User: My starting design is a nanobody against a toxin from Sphingomonadaceae. How does it sit on its target?

Nanobody: EVQLVESGGRLVRTGGSLRLSCAASGYDFKNIIMGWFRQAPGKEREVVAAIRSRNGSTWYADSVKGRFTISRDNAKNTVYLQMNSLKPEDTAVYYCARGVDYGGRRIRPRLFLYWGQGTQVTVSS

Toxin: MTPVELSEAADTDIEEILLYGIERFGVETAEAYVRGFDDCFDLISDHPAIGAVHETVRPPIHSLPHGSHRIYYDVLPDRIVVRRVLHKAMDVERWL

Predicted starting complex, target first:
Amino acid sequence: MTPVELSEAADTDIEEILLYGIERFGVETAEAYVRGFDDCFDLISDHPAIGAVHETVRPPIHSLPHGSHRIYYDVLPDRIVVRRVLHKAMDVERWL
Amino acid sequence: EVQLVESGGRLVRTGGSLRLSCAASGYDFKNIIMGWFRQAPGKEREVVAAIRSRNGSTWYADSVKGRFTISRDNAKNTVYLQMNSLKPEDTAVYYCARGVDYGGRRIRPRLFLYWGQGTQVTVSS
């Protein structure tokens, strides 16, 4: 199992996703959605190379989808760093 | 449906000890974090301690490290805050809170969604 670390930006991304979800869909729905990221982090920890590689971003980065969002992460020799969690409609070149 | 009820706040002297309890009820999901927050008059609410249910790991604010201990009794669904070596600056309303643990390493107060009513702790000189 490769340890998964979240950047400050990724922590903030998930915080904003939860708060947006509470406003639009209510607390129970938002909680369930955000907890799905934990399952995704477990999957990435077990299978670091599972995410699609985005070669249009420099340097290239992995991503894994969850719902309406994508988890963008780097695979490092000793750990995985989740860099951002962005809505699928967002321009990755602008927001990464 | 999630309910948190704090108890144990009272007046104590400087140097004294006190244990707060938080009885939790309602649906319990796999990845929760429980926290103790406090708010002194005229100050912002701050997190003082937290415990993750998944692995029992704990976090403490620098101002309380070595003096406060958070713990959980899973059989009673109760979270405790043991407060030792109390100081006047520990005077506050203490709140129990429940949040989402998504695997982040930071305590994010905005992710604590359920709150108790608070219990007053007063530390006299």

Reply: Every structure and binding outcome here comes from computation, not experiment. Residues are numbered sequentially along each chain, without an antibody scheme.

The binder's CDR3 lies across an acidic, mostly helical surface. Its Arg106 forms salt bridges with target Glu8 and Asp11, its Arg108 with target Glu8 and Glu15, and its Arg110 with target Glu15 and Glu16. Binder Tyr102 rests against target Leu6 and Ile14 and hydrogen-bonds to Asp11, while binder Leu111 and Leu113 cover target Leu18. From CDR2, Arg54 pairs with target Asp38 and Asp42.

User: What does the first trial, K30Y/G103F, do?

Reply: The modelled interaction is about unchanged. Binder Gly103 only grazes the toxin, whereas Phe103 lies against target Asp38 and Phe41 and hydrogen-bonds to Asp38 through its backbone. Binder Tyr30 finds no lasting partner, and Arg54 loses target Asp42, perhaps offsetting the new packing. The starting design remains the current lead.

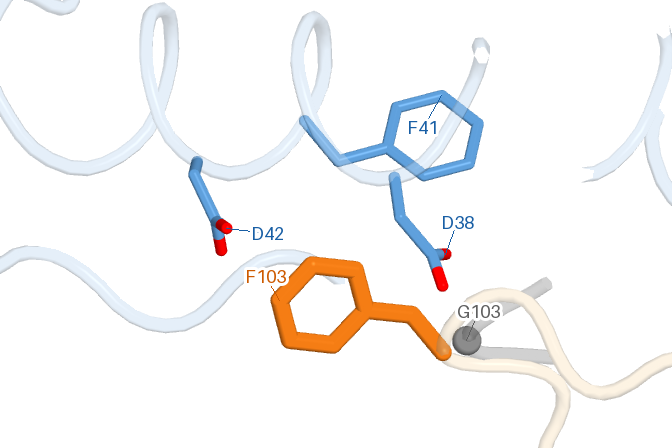
G103F is shown with the old residue in gray, the new in orange, and target Asp38, Phe41 and Asp42 in blue. Each close-up shows one of several predicted models, with close polar atoms joined by dashes; some don't hold up in repeat predictions, and the text doesn't count them.

User: And R105P/R106K, in CDR3?

Reply: The predicted interaction holds level, so neither mutation is kept. Binder position 105 trades target Glu5 for Asp11. Binder Lys106 retains the salt bridge to target Glu8, but not arginine's bonds to Asp11 and the Leu6 backbone. Binder Arg108 picks up target Asp11, which may compensate.

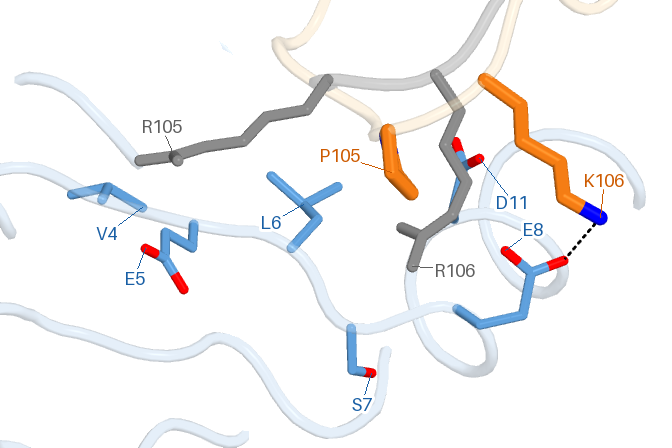
R105P/R106K appears with target Glu5, Leu6, Glu8 and Asp11.

User: What about R110H/L113K?

Reply: The modelled interaction gets much weaker. The mutations remove an arginine paired with target Glu15 and Glu16 and put a charge where leucine meets target Leu18 and Ile22. Either could be costly, but the variant has no reliable placement from which to read new contacts.

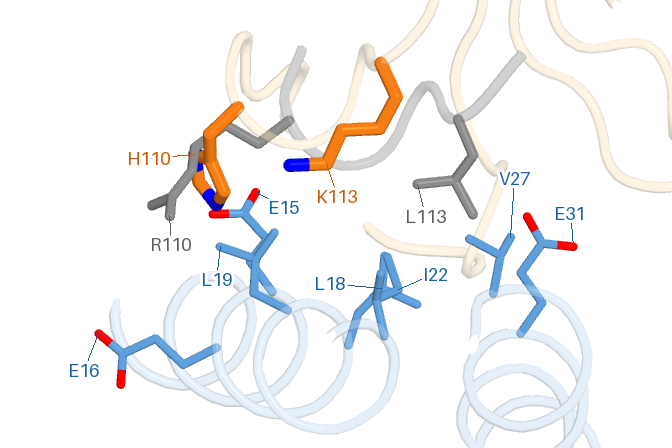
R110H/L113K is drawn with target Glu15, Glu16, Leu18 and Ile22.

User: How does N31Q/D101K fare?

Reply: It weakens the modelled interaction. In the current lead, binder Asn31 leans on target Arg35, and binder Asp101 brushes target Asp38. The variant's position is too uncertain to explain the loss, but added positive charge evidently guarantees nothing against this acidic surface.

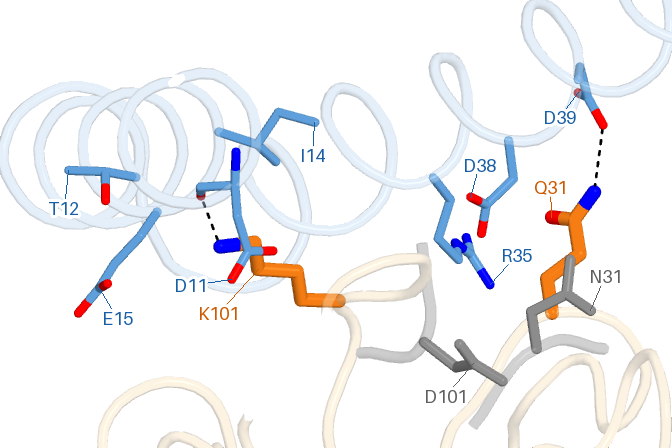
N31Q/D101K is shown with target residues including Arg35 and Asp38.

User: What happens with L111A/Y114H?

Reply: Predicted strength hardly moves, and the starting design stays. Binder Ala111 gives up most of leucine's packing against target Glu15 and Leu18, while binder His114 preserves tyrosine's hydrogen bond to target Glu31. A large side chain at 111 therefore seems dispensable here.

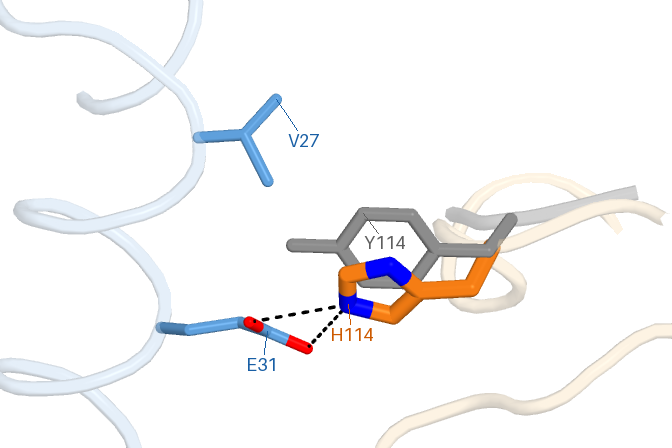
Y114H appears with target Val27 and Glu31.

User: And K30N/R106K?

Reply: The modelled interaction is much the same, leaving the current lead in place. Binder Asn30 loses lysine's faint contact with target Arg35, and binder Lys106 again pairs only with target Glu8. Both trials with this lysine suggest that a positive charge can stand in for arginine's fuller hydrogen bonding.

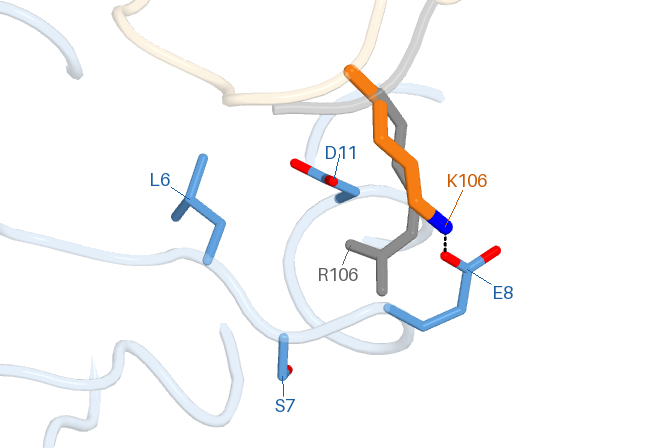
R106K is drawn with target Leu6, Ser7, Glu8 and Asp11.

User: What comes of Y102N/R110Q?

Reply: A far weaker modelled interaction. Asparagine lacks the ring that binder Tyr102 sets against target Leu6 and Ile14, and glutamine lacks the charge for target Glu15 and Glu16. The complex cannot be placed dependably, and the two effects cannot be separated.

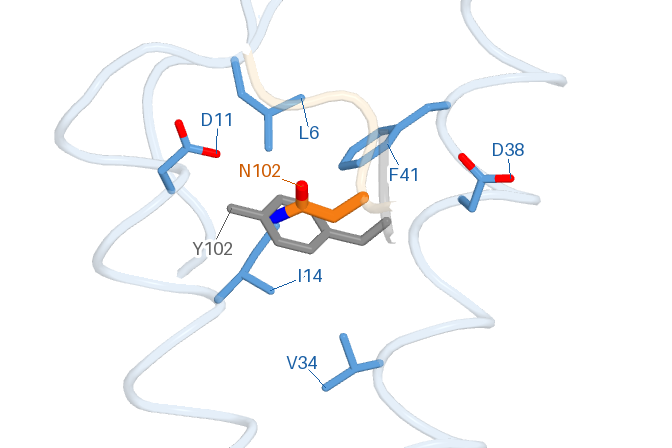
Y102N is shown with target Leu6, Asp11, Ile14 and Val34.

User: What about N55D/G56D, in CDR2?

Reply: The modelled interaction gets much stronger, and this becomes the current lead. Neither position holds a steady contact with the toxin before or after, so direct contacts don't explain it. Elsewhere, binder Tyr102 gains a backbone-to-backbone hydrogen bond with target Asp38, and binder Arg106 bonds to the backbone of target Ser7, though binder Arg110 loses target Glu16. The aspartates may act indirectly, through loop shape or how the nanobody sits.

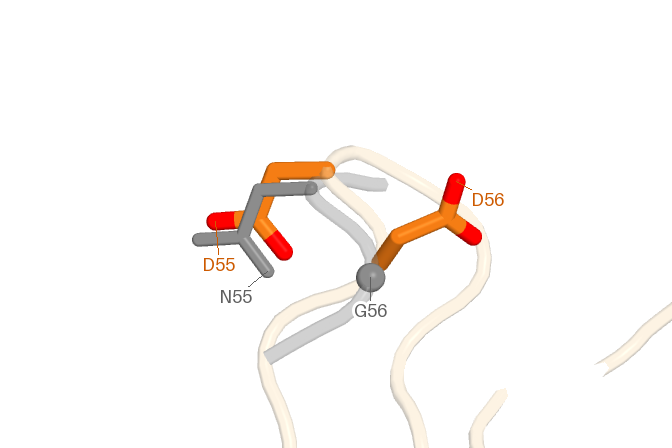
N55D/G56D is shown with no target residue near enough to draw.

User: On that design, what does R110I/L111N do?

Reply: It weakens the predicted interaction sharply. Binder Ile110 touches target Glu15 and Leu19 but cannot form arginine's salt bridge, and binder Asn111 only skims target Glu15 and Leu18. Since alanine at 111 is tolerated in the earlier pair, the lost charge is the likelier cause.

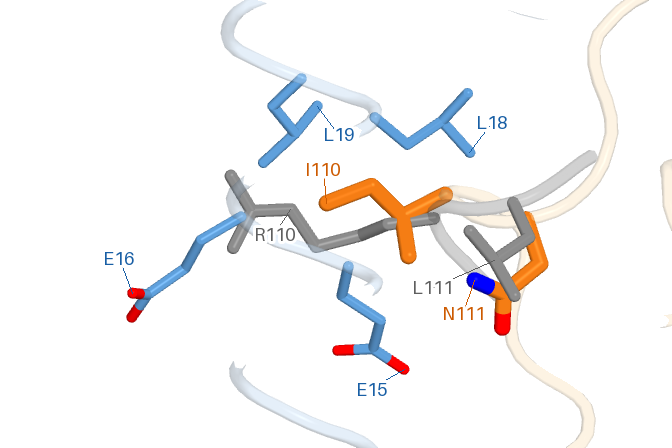
R110I/L111N appears with target Glu15, Glu16, Leu18 and Leu19.

User: And Y102R/R110H?

Reply: The modelled interaction comes out much weaker. Binder Arg102 forms a salt bridge with target Asp38 but gives up tyrosine's contacts with target Leu6, Asp11 and Val34. Binder Arg54 loses its acidic partners, possibly through competition. Binder His110 offers target Glu15 a hydrogen bond in place of a salt bridge.

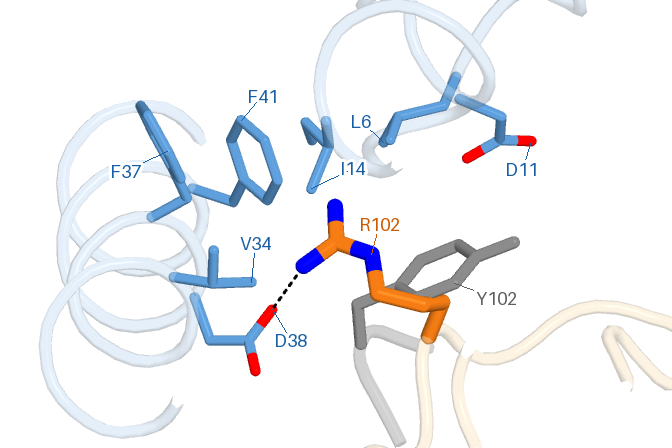
Y102R is drawn with target Leu6, Asp11, Ile14 and Asp38, the old binder overlaid on the new pose.

User: How does N31G/R110E turn out?

Reply: Predicted binding gets far weaker. Binder Gly31 loses asparagine's hydrogen bonds with target Arg35 and Asp38. Binder Glu110 puts a negative charge beside target Glu15, probably turning attraction into repulsion.

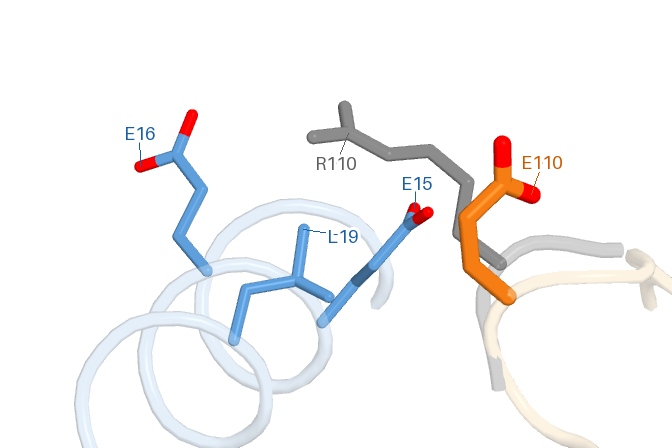
R110E is shown with target Glu15, Glu16 and Leu19.

User: What about R54G/R110S?

Reply: This pair greatly weakens the modelled interaction. Binder Gly54 has no side chain to reach target Asp38 and Asp42. Binder Ser110 hydrogen-bonds to target Glu15 and touches Leu19, but carries no charge. Salt bridges vanish from separate parts of the site, and either loss may matter.

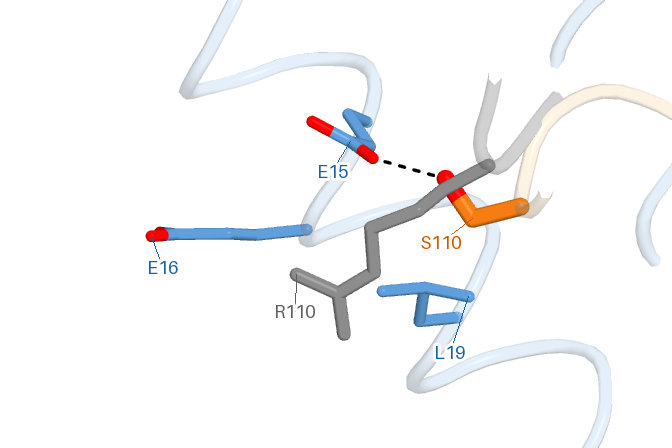
R110S appears with target Glu15, Glu16 and Leu19.

User: And R54N/L113H?

Reply: Again the computed interaction is much weaker. Short, neutral Asn54 on the binder scarcely reaches target Asp38. Binder His113 keeps target Ile22 and meets Val27, but leaves Leu18 and Glu31. Its polar ring probably suits that largely hydrophobic patch less well than leucine.

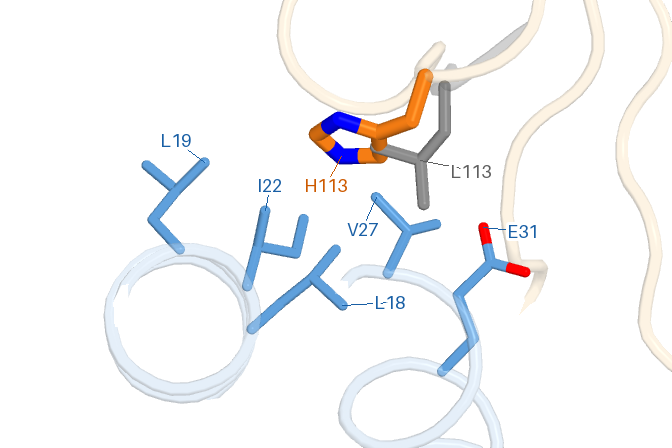
L113H is drawn with target Leu18, Ile22, Val27 and Glu31.

User: What does F29K/Y102L give?

Reply: A weaker modelled interaction. Binder Lys29 lies against target Arg35 as phenylalanine does. Binder Leu102 retains packing with target Ile14 and Val34, but loses Leu6 and the hydrogen bonds to Asp11 and Asp38. This suggests that hydrophobic bulk does only part of tyrosine's job.

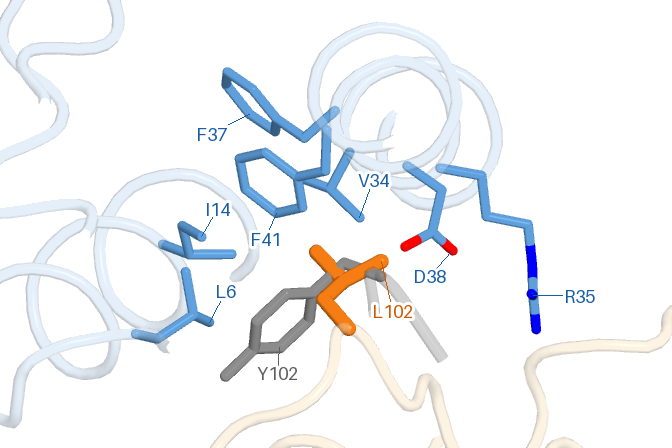
Y102L is shown with target Leu6, Ile14, Val34 and Asp38.

User: How about R54P/G103M?

Reply: The predicted interaction weakens steeply. Binder Met103 settles against target Asp38 and Phe41, much like the earlier phenylalanine, but binder Pro54 loses the salt bridges to target Asp38 and Asp42. With bulk at 103 tolerated in the first trial, suspicion falls on the proline, which could also distort CDR2.

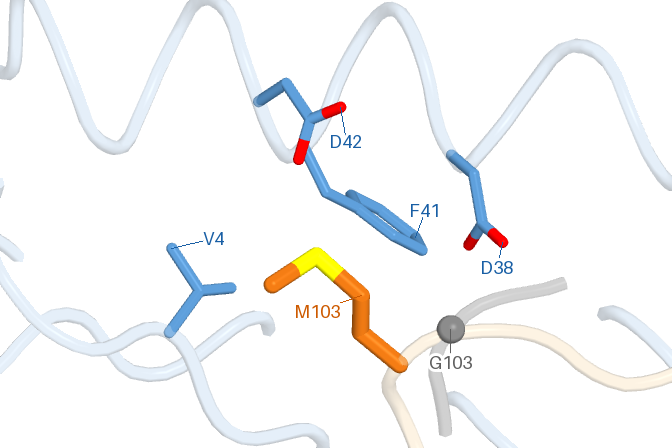
G103M appears with target Val4, Asp38, Phe41 and Asp42.

User: And R106P/R110E?

Reply: The modelled interaction becomes far weaker, and the nanobody shifts. Binder Pro106 loses arginine's hold on target Leu6, Ser7, Glu8 and Asp11, while binder Glu110 touches target Leu19 instead of pairing with Glu15. Binder Arg54 also loses its salt bridges, so the disruption seems to spread.

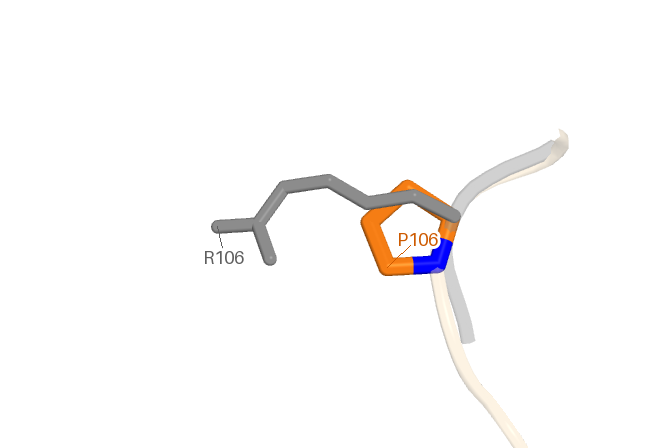
R106P is shown with the old binder overlaid on the new pose and no target residue near enough to draw.

User: What happens with V100L/R110E?

Reply: Computed binding gets much weaker. Binder Leu100 keeps valine's contacts with target Leu18 and Val34 but not Glu31. Binder Glu110 again sits beside target Glu15, and that clash of charges looks more damaging than the conservative change at 100.

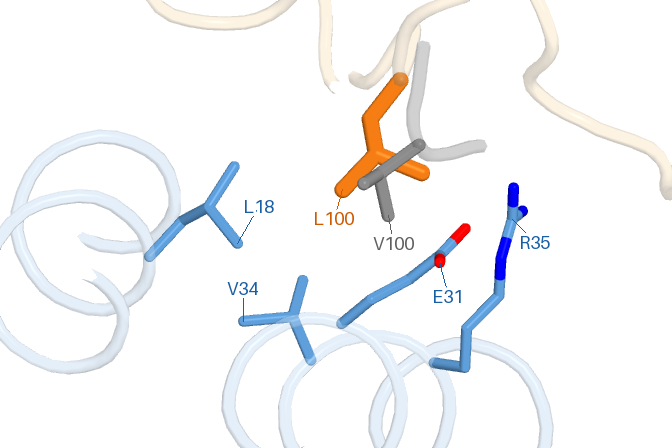
V100L is drawn with target Leu18, Glu31, Val34 and Arg35.

User: What about I32Y/R52Y?

Reply: The modelled interaction gets stronger, making this the current lead. Binder Tyr32, in CDR1, only brushes target Glu31 and Arg35, and CDR2 position 52 has no lasting contact either way. Elsewhere, binder Arg98 pairs with target Glu31 and no longer sits near the like charge of target Arg35, while binder Tyr114 meets target Val27. The benefit may be indirect, but that salt bridge also appears in variants predicted to be weaker, so it is not a full explanation. Neither mutation can be credited alone.

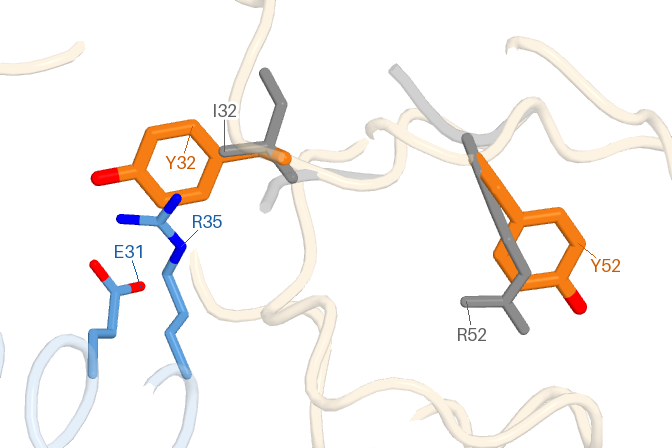
I32Y/R52Y appears with target Glu31 and Arg35.

User: And N31R/R110E on that design?

Reply: It leaves the modelled interaction far weaker and is not kept. Binder Arg31 replaces a light touch on target Arg35 with a nearby positive charge, and binder Glu110 faces target Glu15 where a salt bridge was. Repulsion is plausible at both places.

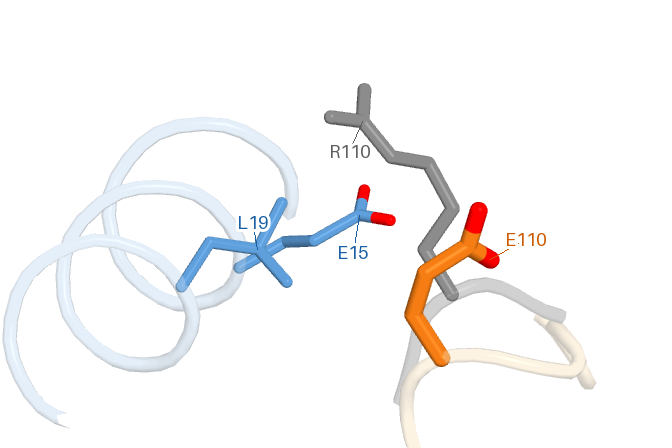
R110E is shown with target Glu15 and Leu19.

User: Which design is best overall, and what does this target want from a binder?

Reply: The best carries I32Y/R52Y/N55D/G56D, and its modelled interaction is much stronger than the starting design's.

Its sequence is: EVQLVESGGRLVRTGGSLRLSCAASGYDFKNYIMGWFRQAPGKEREVVAAIYSRDDSTWYADSVKGRFTISRDNAKNTVYLQMNSLKPEDTAVYYCARGVDYGGRRIRPRLFLYWGQGTQVTVSS

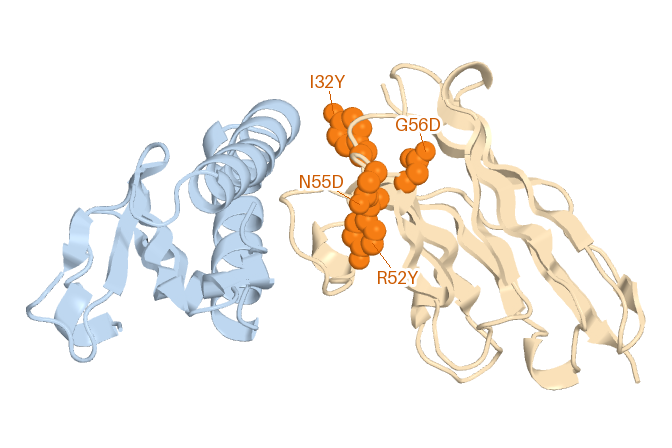
The final complex shows the target in pale blue, the binder in pale orange, and side chains changed from the start as orange spheres.

The predictions favor positive side chains aimed at particular acids: binder Arg110 at target Glu15, and binder Arg54 at target Asp38 and Asp42. Every trial replacing either is predicted to be much weaker, though always alongside another mutation. Binder position 106 appears to accept arginine or lysine near target Glu8. Binder Arg98 and Arg108 also form salt bridges, but are untested.

Between the charges, the predictions favor tyrosine at binder 102, combining packing against target Leu6, Ile14 and Val34 with a hydrogen bond to Asp11. Hydrophobic side chains at binder 100 and 113 cover the patch around target Leu18, while binder 103 and 111 seem more forgiving. The favored mutations, paired aspartates at 55 and 56 and paired tyrosines at 32 and 52, lie outside the main contacts and leave this core in place.

The predictions argue against stripping out the key arginines or Tyr102, putting polar residues at binder 113, and placing like charges together, above all an acid at binder 110 facing target Glu15.